Antibody Fv design against the mouse TNF receptor superfamily member 10B death domain

Target sequence: KFIFEYCSDIVPFDSWNRLMRQLGLTDNQIQMVKAETLVTREALYQMLLKWRHQTGRSASINHLLDALEAVEERDAMEKIEDYA

Starting Fv: VH: QVQLVQSGAEVKKPGSSVKVSCKASGGTLSNLFIGWVRQAPGQGLEWVGSVNPDSGNTNYARKFQGRVTITADKSSNIAYMELTSLRFEDTAVYYCAREKLGELYSYNYLGGYAMDVWGQGTTVTVSS VL: QSALTQPPSASGSPGQSVTISCTGTYNDDGDFDSVSWYQQHAGKVPKLMIFEASKRPSGVPDRFSGSKSGNTASLTVSGLQAEDEADYYCSSDVLRYGIEVFGGGTKLTVL

A model of the two together, with the target as the first chain:
């Protein structure tokens, strides 16, 4: 399973918006992805893809880990780090 | 359509710096990621780093971290690579290339970057 | 410094098929889907032959094919021709750090 897809399984739903804002998506971008995504679990994956597409190589796993720590999702951060 | 034209050959002394330019024509640097690759005489390809011209964000190979600065000027359509504290082993041909992100529509994998357009290369010679 | 291992050389006779391997550990999710292959003739700039493990850019002959299995990607050149004699490099993204790495290269000789 690709790491961005794994994130949808383990990052708490209530933290998705904060995480994606920490990674640099605007609120408009977040809402547009949610509006375009019929399955809720798919929304985080699509937001992470948008992040990578607009950010380029700076959208690394280490930057994702830093963002997870910044939004106080240490448990998810540790699981993602072990999975990588 | 997009072509990358690099600055001319350089001869430098150890301890100095070099700044190589890469101008895009037939397109714009906007929405183009520019990577830099070097090749020492008789050696293989070595990725140096890249820049996102829109954000200015950069990534560098660990070997060059602290000595390389890669920038882009969207108004002039030119990207630059500056390498400092030159050593004899920095003698190489330095290429710029467009890094194109692959398709991202599969749940099972993320497409990677591929360098589909290459500049002609800039020979940098470090000698005393 | 490369985490991608290629054989230093490969050879074949005209008309044969030759496969060049690229084995690595830079795979952030257990996939090896980001591999690209580059051809470089002596004195020339590199040319992209394969991206995303198996896709060919426009203008690359279909006798060049790519595949992957586990942590090994392969470039196969079928119907080998004299002009295929060149150095071949694989490369892969390292998503963990946001960098790219190249293999050491394989010199393909057409006998």
């Amino acid at each position: 399973k690709f790491i961005f897809e794994y994130c949808s399984d383990i990052v708490p739903f209530d933290s998705w918006n904060r995480l994606m804002r920490q990674l640099g998506l605007t609120d408009n971008q977040i809402q547009m992805v949610k509006a375009e995504t019929l399955v809720t679990r798919e929304a985080l994956y699509q937001m992470l893809l948008k992040w990578r597409h607009q950010t380029g190589r700076s959208a690394s796993i280490n930057h994702l880990l830093d963002a997870l720590e910044a939004v106080e999702e240490r448990d998810a951060m540790e699981k993602i780090e072990d999975y990588a | 359509q997009v072509q990358l034209v690099q600055s001319g050959a350089e001869v430098k002394k150890p301890g100095s710096s070099v700044k190589v330019s890469c101008k895009a024509s037939g397109g714009t640097l906007s929405n183009l990621f520019i990577g830099w690759v070097r090749q020492a005489p008789g050696q293989g390809l070595e990725w140096v780093g890249s820049v996102n011209p829109d954000s200015g964000n950069t990534n560098y190979a660990r070997k060059f971290q602290g000595r390389v600065t890669i920038t882009a000027d969207k108004s002039s359509n030119i990207a630059y690579m500056e390498l400092t504290s030159l050593r004899f082993e920095d003698t190489a041909v330095y290429y710029c290339a467009r890094e194109k992100l692959g398709e991202l529509y599969s749940y099972n994998y993320l497409g990677g970057y591929a360098m589909d357009v290459w500049g002609q290369g800039t020979t940098v010679t470090v000698s005393s | 410094q490369s985490a991608l291992t290629q054989p230093p050389s490969a050879s074949g006779s005209p008309g044969q098929s030759v496969t060049i391997s690229c084995t690595g550990t830079y795979n952030d999710d257990g996939d090896f889907d980001s591999v690209s292959w580059y051809q470089q003739h002596a004195g020339k700039v590199p040319k992209l032959m394969i991206f995303e493990a198996s896709k060919r850019p426009s203008g690359v002959p279909d006798r060049f094919s790519g595949s992957k299995s586990g942590n090994t990607a392969s470039l196969t050149v079928s119907g080998l021709q004299a002009e295929d004699e060149a150095d071949y490099y694989c490369s892969s993204d390292v998503l963990r750090y946001g960098i790219e790495v190249f293999g050491g290269g394989t010199k393909l000789t057409v006998l």

The target was the death domain of mouse tumor necrosis factor receptor superfamily member 10B. The starting Fv covered a helical face bearing Tyr45, Leu49, Arg52 and His53, the following loop with Gly56 and Arg57, and nearby Phe2, Ile61, Asn62 and Glu81. Every effect on binding described here was predicted by computation, as was every structure, and none was measured.

Antibody residues are marked VH or VL, and unmarked residues belong to the target. Numbering is sequential along each chain and follows no antibody scheme. In each round, a script applied several replacements together to the best design so far.

Round 1. The replacements were VH phenylalanine 33 to serine in CDR-H1, with VH tyrosine 109 to arginine and VH leucine 110 to glycine in CDR-H3. The phenylalanine had rested on Gly56, the tyrosine had grazed Phe2, and the leucine had lain against Phe2 and Arg52. The variant ranked better than the start and was carried forward. VH Arg109 still only grazed Phe2, and the two smaller residues made no lasting contact, so the contacts did not explain the gain.

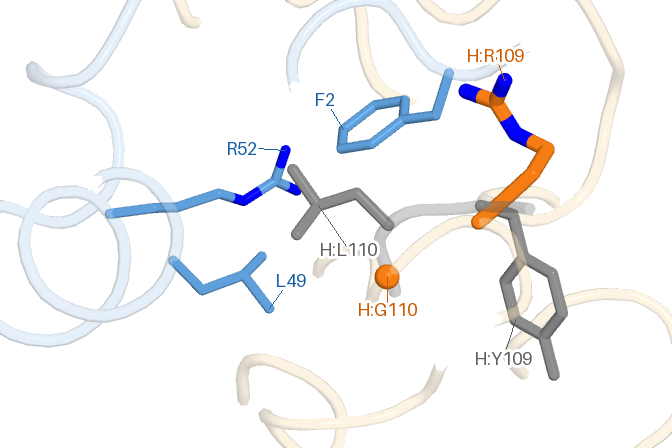
VH tyrosine 109 to arginine and VH leucine 110 to glycine near Phe2, Leu49 and Arg52, with old side chains gray, new ones orange and target residues blue. Each close-up shows one of several predicted models, with close polar atoms joined by dashes; only those that persist from model to model count as bonds in the text.

Round 2. VH asparagine 31 to tyrosine and VH glycine 110 to leucine changed two residues without stable target contacts, while VL aspartate 93 to glutamate changed a CDR-L3 residue salt-bridged to Arg52 and Arg57. The calculation favored the result, and all three were kept. The restored VH Leu110 nestled among Phe2, Phe4, Leu49 and Arg52, VL Glu93 held both bridges, and VH Tyr31 found no partner. Covering the hydrophobic patch may have helped, as may the longer reach of glutamate.

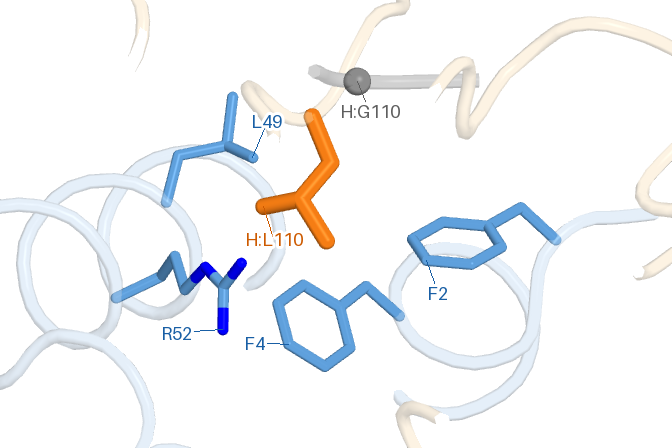
VH glycine 110 to leucine, with Phe2, Phe4, Leu49 and Arg52.

Round 3. VH leucine 110 to valine, on that patch, came with VL glycine 98 to aspartate and VL glutamate 100 to aspartate in CDR-L3. The glycine had brushed Arg57 and Ser60, and the glutamate had formed a salt bridge with Arg57. By the model, this variant was far less likely to bind than the best design so far. No reliable pose emerged. Shorter side chains may have fallen short of their partners, or the loop may have needed glycine's flexibility.

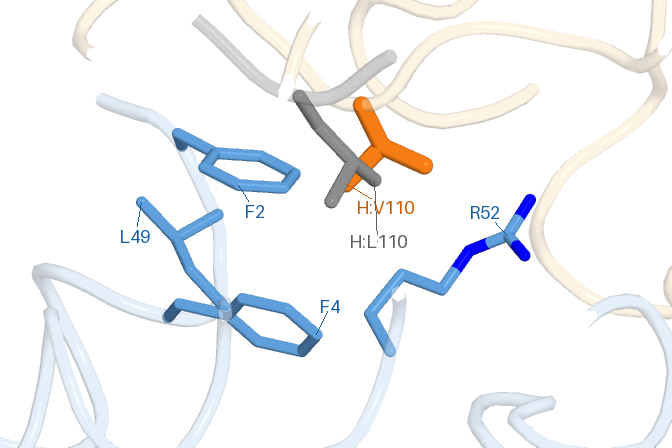
VH leucine 110 to valine, with Phe2, Phe4, Leu49 and Arg52.

Round 4. This round combined VH tyrosine 107 to alanine, VH arginine 109 to tyrosine and VL glycine 98 to phenylalanine. VH Tyr107 had leaned on Gln46, VH Arg109 had skimmed Tyr45 and Leu49, and VL Gly98 had sat near Arg57 and Ser60. The variant ranked far worse and was dropped. Its placement was uncertain, but a bulky ring in place of glycine could have crowded the target loop.

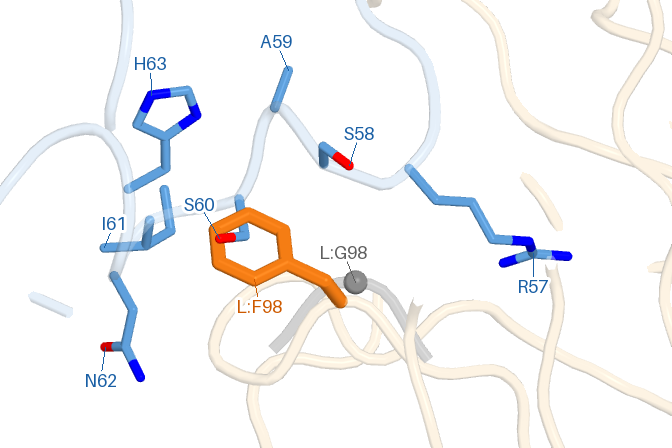
VL glycine 98 to phenylalanine, overlaid on the earlier pose beside Arg57 through His63.

Round 5. VL phenylalanine 32 to valine in CDR-L1 accompanied VL glutamate 93 to phenylalanine and VL glycine 98 to glutamine. The old residues had respectively pressed on Phe2, bridged Arg52 and Arg57, and lightly touched the target loop. The calculation strongly disfavored the set and gave no dependable structure. Losing an acid shared by two arginines was one plausible cause.

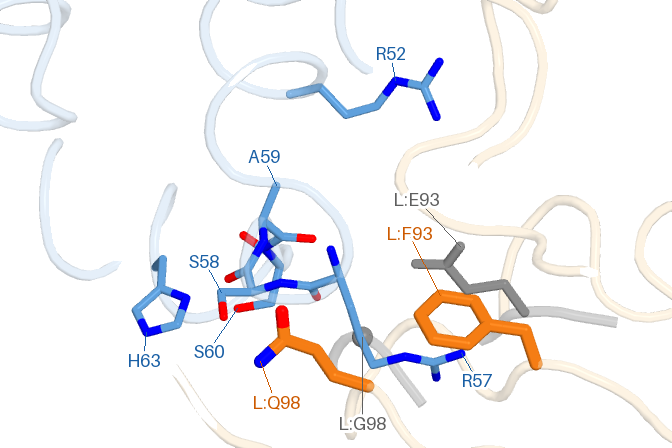
VL glycine 98 to glutamine and VL glutamate 93 to phenylalanine, near Arg52, Arg57 and Ser60.

Round 6. The replacements were VH leucine 101 to tryptophan, VL isoleucine 99 to leucine and VL glutamate 100 to aspartate. VH Leu101, in CDR-H3, had lain on His53, while VL Ile99 had grazed Arg57 and VL Glu100 had paired with it. The design ranked far worse. VH Trp101 reached both Arg52 and His53, and the new VL residues kept their predecessors' contacts. However, VH Tyr113 left Arg52 and VL Glu93 lost its bridge to Arg57, suggesting a disturbed arrangement around the arginines.

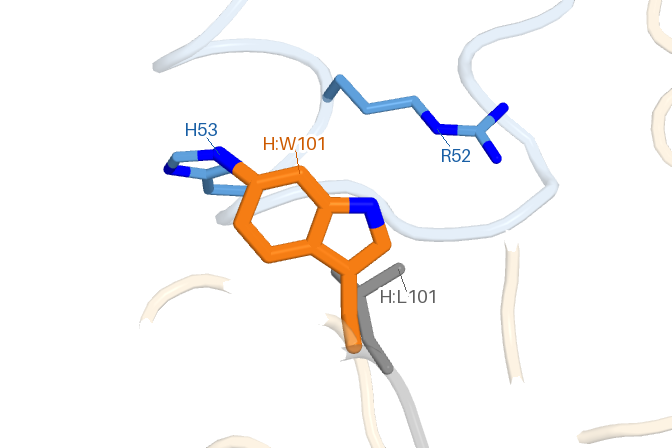
VH leucine 101 to tryptophan, with Arg52 and His53.

Round 7. VH tyrosine 105 to arginine, at a CDR-H3 contact with His53, joined VH leucine 110 to glycine on the hydrophobic patch and VL glutamate 93 to proline at the arginine pair. Binding became much less likely, by the model, and no pose could be trusted. Glycine at VH 110 had been tolerated in round 1, so suspicion fell more on the lost acid, the rigid proline or the added positive charge.

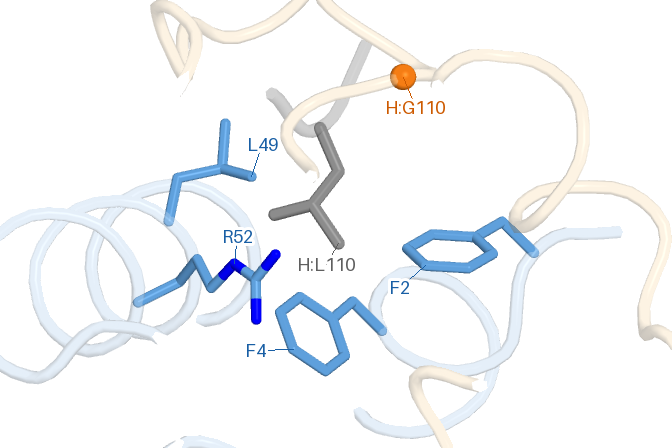
VH leucine 110 to glycine, overlaid on the earlier pose with Phe2, Phe4, Leu49 and Arg52.

Round 8. VH tyrosine 113 to serine was tried with VL phenylalanine 32 to methionine and VL leucine 95 to aspartate. The CDR-H3 tyrosine had covered Arg52, Gly56 and Arg57. Both VL residues had touched Phe2, and the leucine had also met Ile61 through packing and a backbone hydrogen bond. The combination was heavily disfavored by the calculation. It had no settled pose, perhaps because two rings were gone and a charge had replaced a nonpolar contact.

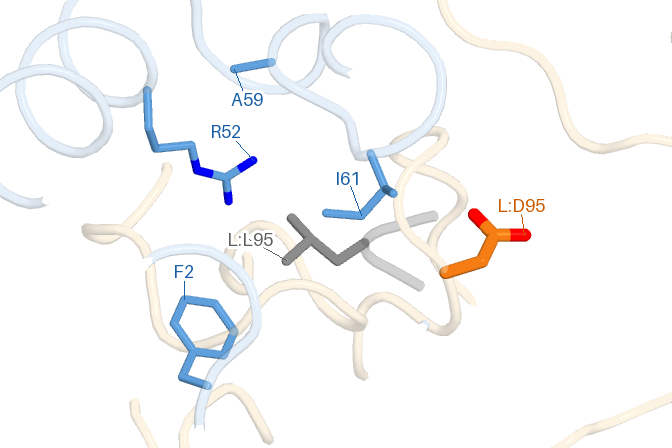
VL leucine 95 to aspartate, overlaid on the earlier pose with Phe2, Arg52, Ala59 and Ile61.

Round 9. The replacements were VH asparagine 52 to glutamate in CDR-H2, plus VH glutamate 99 to leucine and VH asparagine 108 to tyrosine in CDR-H3. The asparagines had lightly touched Thr55 and Tyr45 respectively, and the glutamate had bridged to Arg57. This variant ranked far worse. VH Glu52 met Gly56 and hydrogen-bonded to the Arg57 backbone, and the VH Tyr108 backbone bonded to Tyr45. These gains apparently could not offset losses at Arg57, which VH Leu99 scarcely reached and framework VH Trp47 no longer supported.

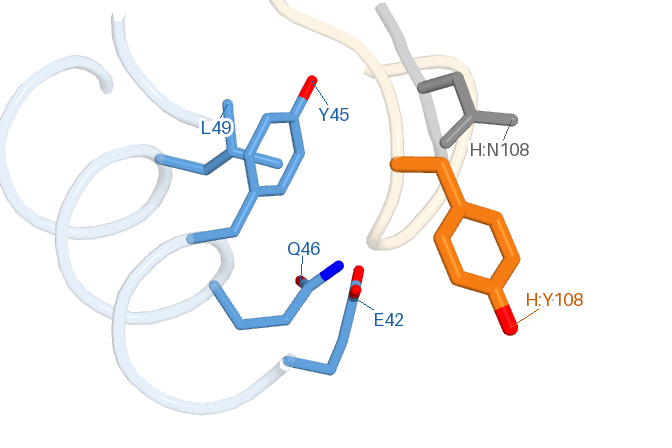
VH asparagine 108 to tyrosine, with Glu42, Tyr45, Gln46 and Leu49.

Round 10. VH leucine 29 to serine changed a CDR-H1 residue without lasting target contact. With it came VH arginine 109 to tyrosine, at the edge of Tyr45 and Leu49, and VL glutamate 93 to aspartate, at the arginine pair. The model judged the variant far less likely to bind. VL Asp93 bridged only Arg57, VH Tyr109 grazed Tyr45, and VH Leu110 lost Phe2, Leu49 and Arg52. Aspartate had reached both arginines in the starting design, so length alone seemed an incomplete explanation, and altered loop shapes may have contributed.

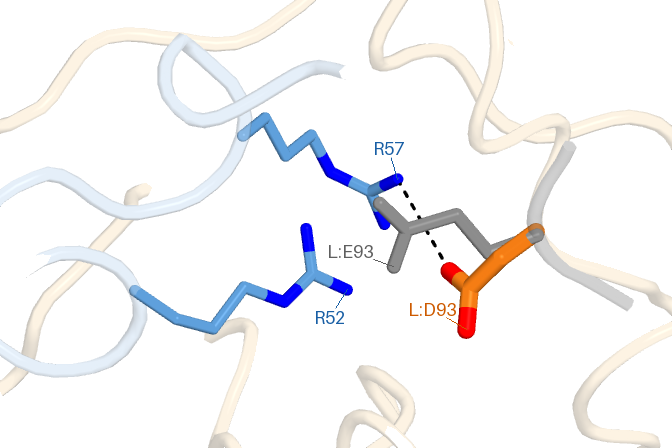
VL glutamate 93 to aspartate, with Arg52 and Arg57.

Round 11. VH glutamate 99 to glutamine and VH tyrosine 113 to serine changed two partners of Arg57. VL aspartate 31 to glycine changed a CDR-L1 residue lying against Phe2, near the like-charged Glu5. The calculation strongly disfavored this design and could not place it reliably. Depriving Arg57 of both a charge and a ring probably outweighed any relief from repulsion.

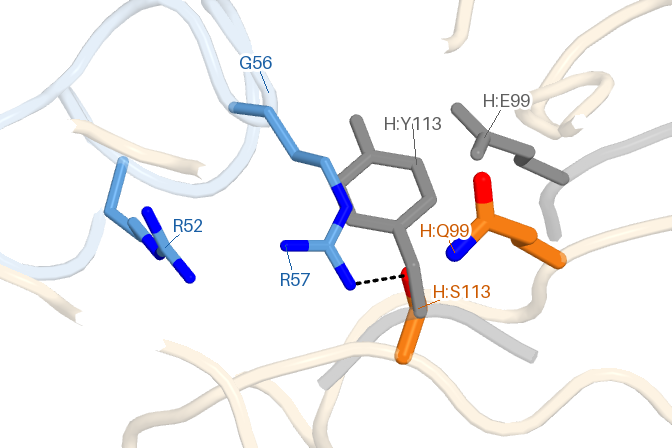
VH tyrosine 113 to serine and VH glutamate 99 to glutamine, with Arg52, Gly56 and Arg57.

Round 12. The set was VH glycine 111 to aspartate, VL phenylalanine 32 to lysine and VL arginine 96 to proline. The glycine backbone had hydrogen-bonded to Arg52, and the phenylalanine had contacted Phe2. The arginine had lain along Ile61 and Asn62, hydrogen-bonded to Asn62 and bridged to Glu81. The variant ranked far worse, with no convincing pose. Proline lacks both a charge and a backbone NH, so it may have undone that CDR-L3 attachment, although either companion could also have hurt.

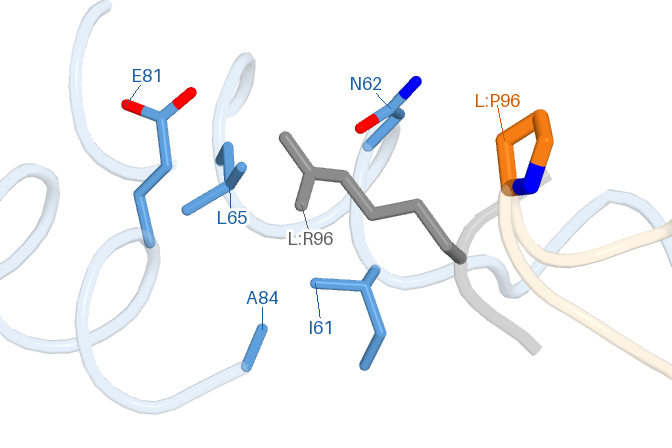
VL arginine 96 to proline, overlaid on the earlier pose near Ile61, Asn62 and Glu81.

Round 13. VH leucine 110 to isoleucine, VH tyrosine 113 to phenylalanine and VL leucine 95 to asparagine came together. The old residues had respectively covered the hydrophobic patch, lain across Gly56 and both arginines, and touched Phe2 and Ile61. By the model, binding was far less likely, and the pose was unresolved. Isoleucine's different branching may have fitted poorly, or polar asparagine may have been ill suited to its nonpolar neighbors.

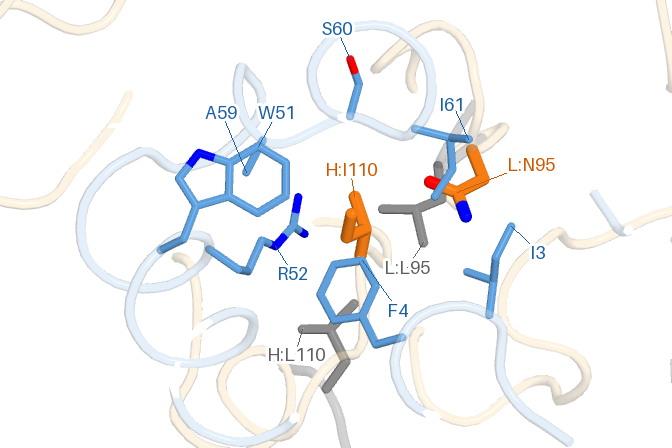
VH leucine 110 to isoleucine and VL leucine 95 to asparagine, overlaid on the earlier pose near Phe4, Arg52 and Ile61.

Round 14. Still on the round 2 design, CDR-H3 received VH serine 106 to tyrosine, VH arginine 109 to lysine and VH tyrosine 113 to phenylalanine. The serine had lacked a stable contact, the arginine had skimmed Tyr45 and Leu49, and the tyrosine had covered Arg52, Gly56 and Arg57. The variant ranked better and became the best design so far. Contacts at all three positions were unchanged, and VH Asn52 gained a hydrogen bond to the Thr55 backbone, which may have helped. The hydroxyl at VH 113 appeared dispensable, pointing to the other two replacements as the trouble in round 13.

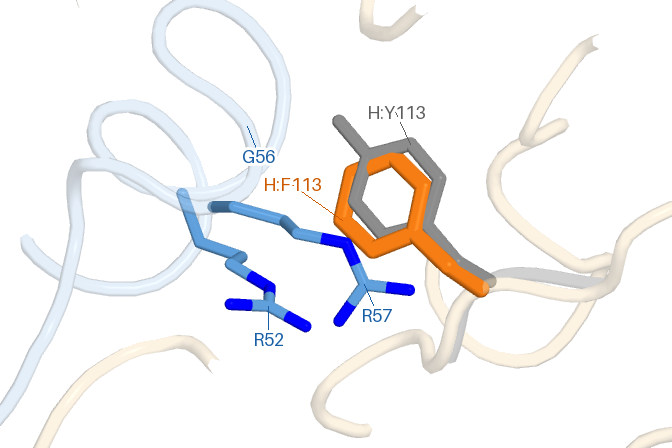
VH tyrosine 113 to phenylalanine, with Arg52, Gly56 and Arg57.

Round 15. The replacements were VH leucine 101 to lysine, VH lysine 109 to glutamate and VH phenylalanine 113 to glutamate. The old residues had respectively rested on His53, brushed Tyr45 and Leu49, and covered Gly56 and both arginines. The calculation strongly disfavored the variant. In a shifted pose, VH Glu109 lay against Phe2, Ile3 and Phe4 and hydrogen-bonded to the backbone of the latter two. VH Lys101 lost contact and VH Glu113 hardly reached Arg57, suggesting that a complementary charge could not stand in for the ring's packing.

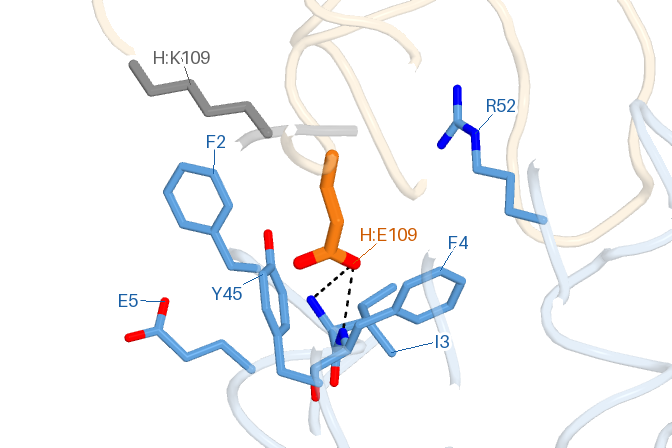
VH lysine 109 to glutamate near Phe2, Ile3 and Phe4, with the old binder overlaid on the new pose.

The best design overall came from round 14: VH: QVQLVQSGAEVKKPGSSVKVSCKASGGTLSYLSIGWVRQAPGQGLEWVGSVNPDSGNTNYARKFQGRVTITADKSSNIAYMELTSLRFEDTAVYYCAREKLGELYYYNKLGGFAMDVWGQGTTVTVSS VL: QSALTQPPSASGSPGQSVTISCTGTYNDDGDFDSVSWYQQHAGKVPKLMIFEASKRPSGVPDRFSGSKSGNTASLTVSGLQAEDEADYYCSSEVLRYGIEVFGGGTKLTVL

It ranked far better than the start, and its interface was predicted with confidence. It carried VH asparagine 31 to tyrosine, VH phenylalanine 33 to serine, VH serine 106 to tyrosine, VH tyrosine 109 to lysine, VH tyrosine 113 to phenylalanine and VL aspartate 93 to glutamate.

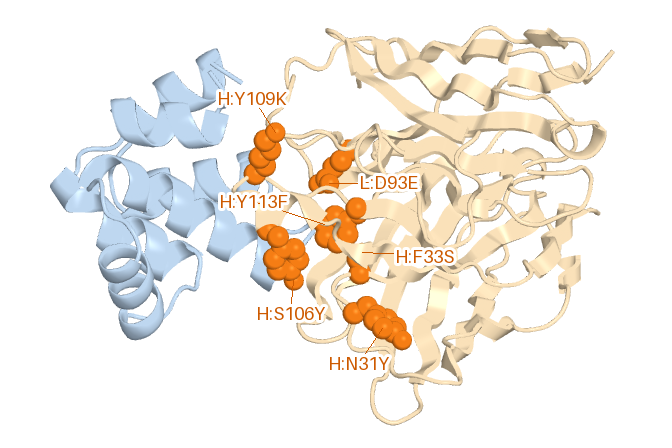
The final complex, with the target pale blue, the Fv pale orange and side chains that differ from the start as orange spheres.

The predictions favored a binder that surrounded the target's arginines with acids and rings: VL Glu93 bridging Arg52 and Arg57, VH Glu99 and VL Glu100 pairing with Arg57, and VH Trp47 and an aromatic VH 113 lying alongside. They also favored nonpolar cover, with VH Leu110 on Phe2, Phe4 and Leu49, VL Phe32 on Phe2, VL Leu95 between Phe2 and Ile61, and VH Leu101 and VH Tyr105 on His53. VL Arg96 supplied hydrogen bonds to Asn62 and a positive charge for Glu81.

The calculation disfavored sets that removed or shortened those acids, put polar or charged side chains at VH 113 or VL 95, or replaced VL Gly98 or VH Gly111. New contacts at the edge did not rescue variants that weakened the hold on Arg57. Because replacements always came in groups, each single-position preference remained an inference.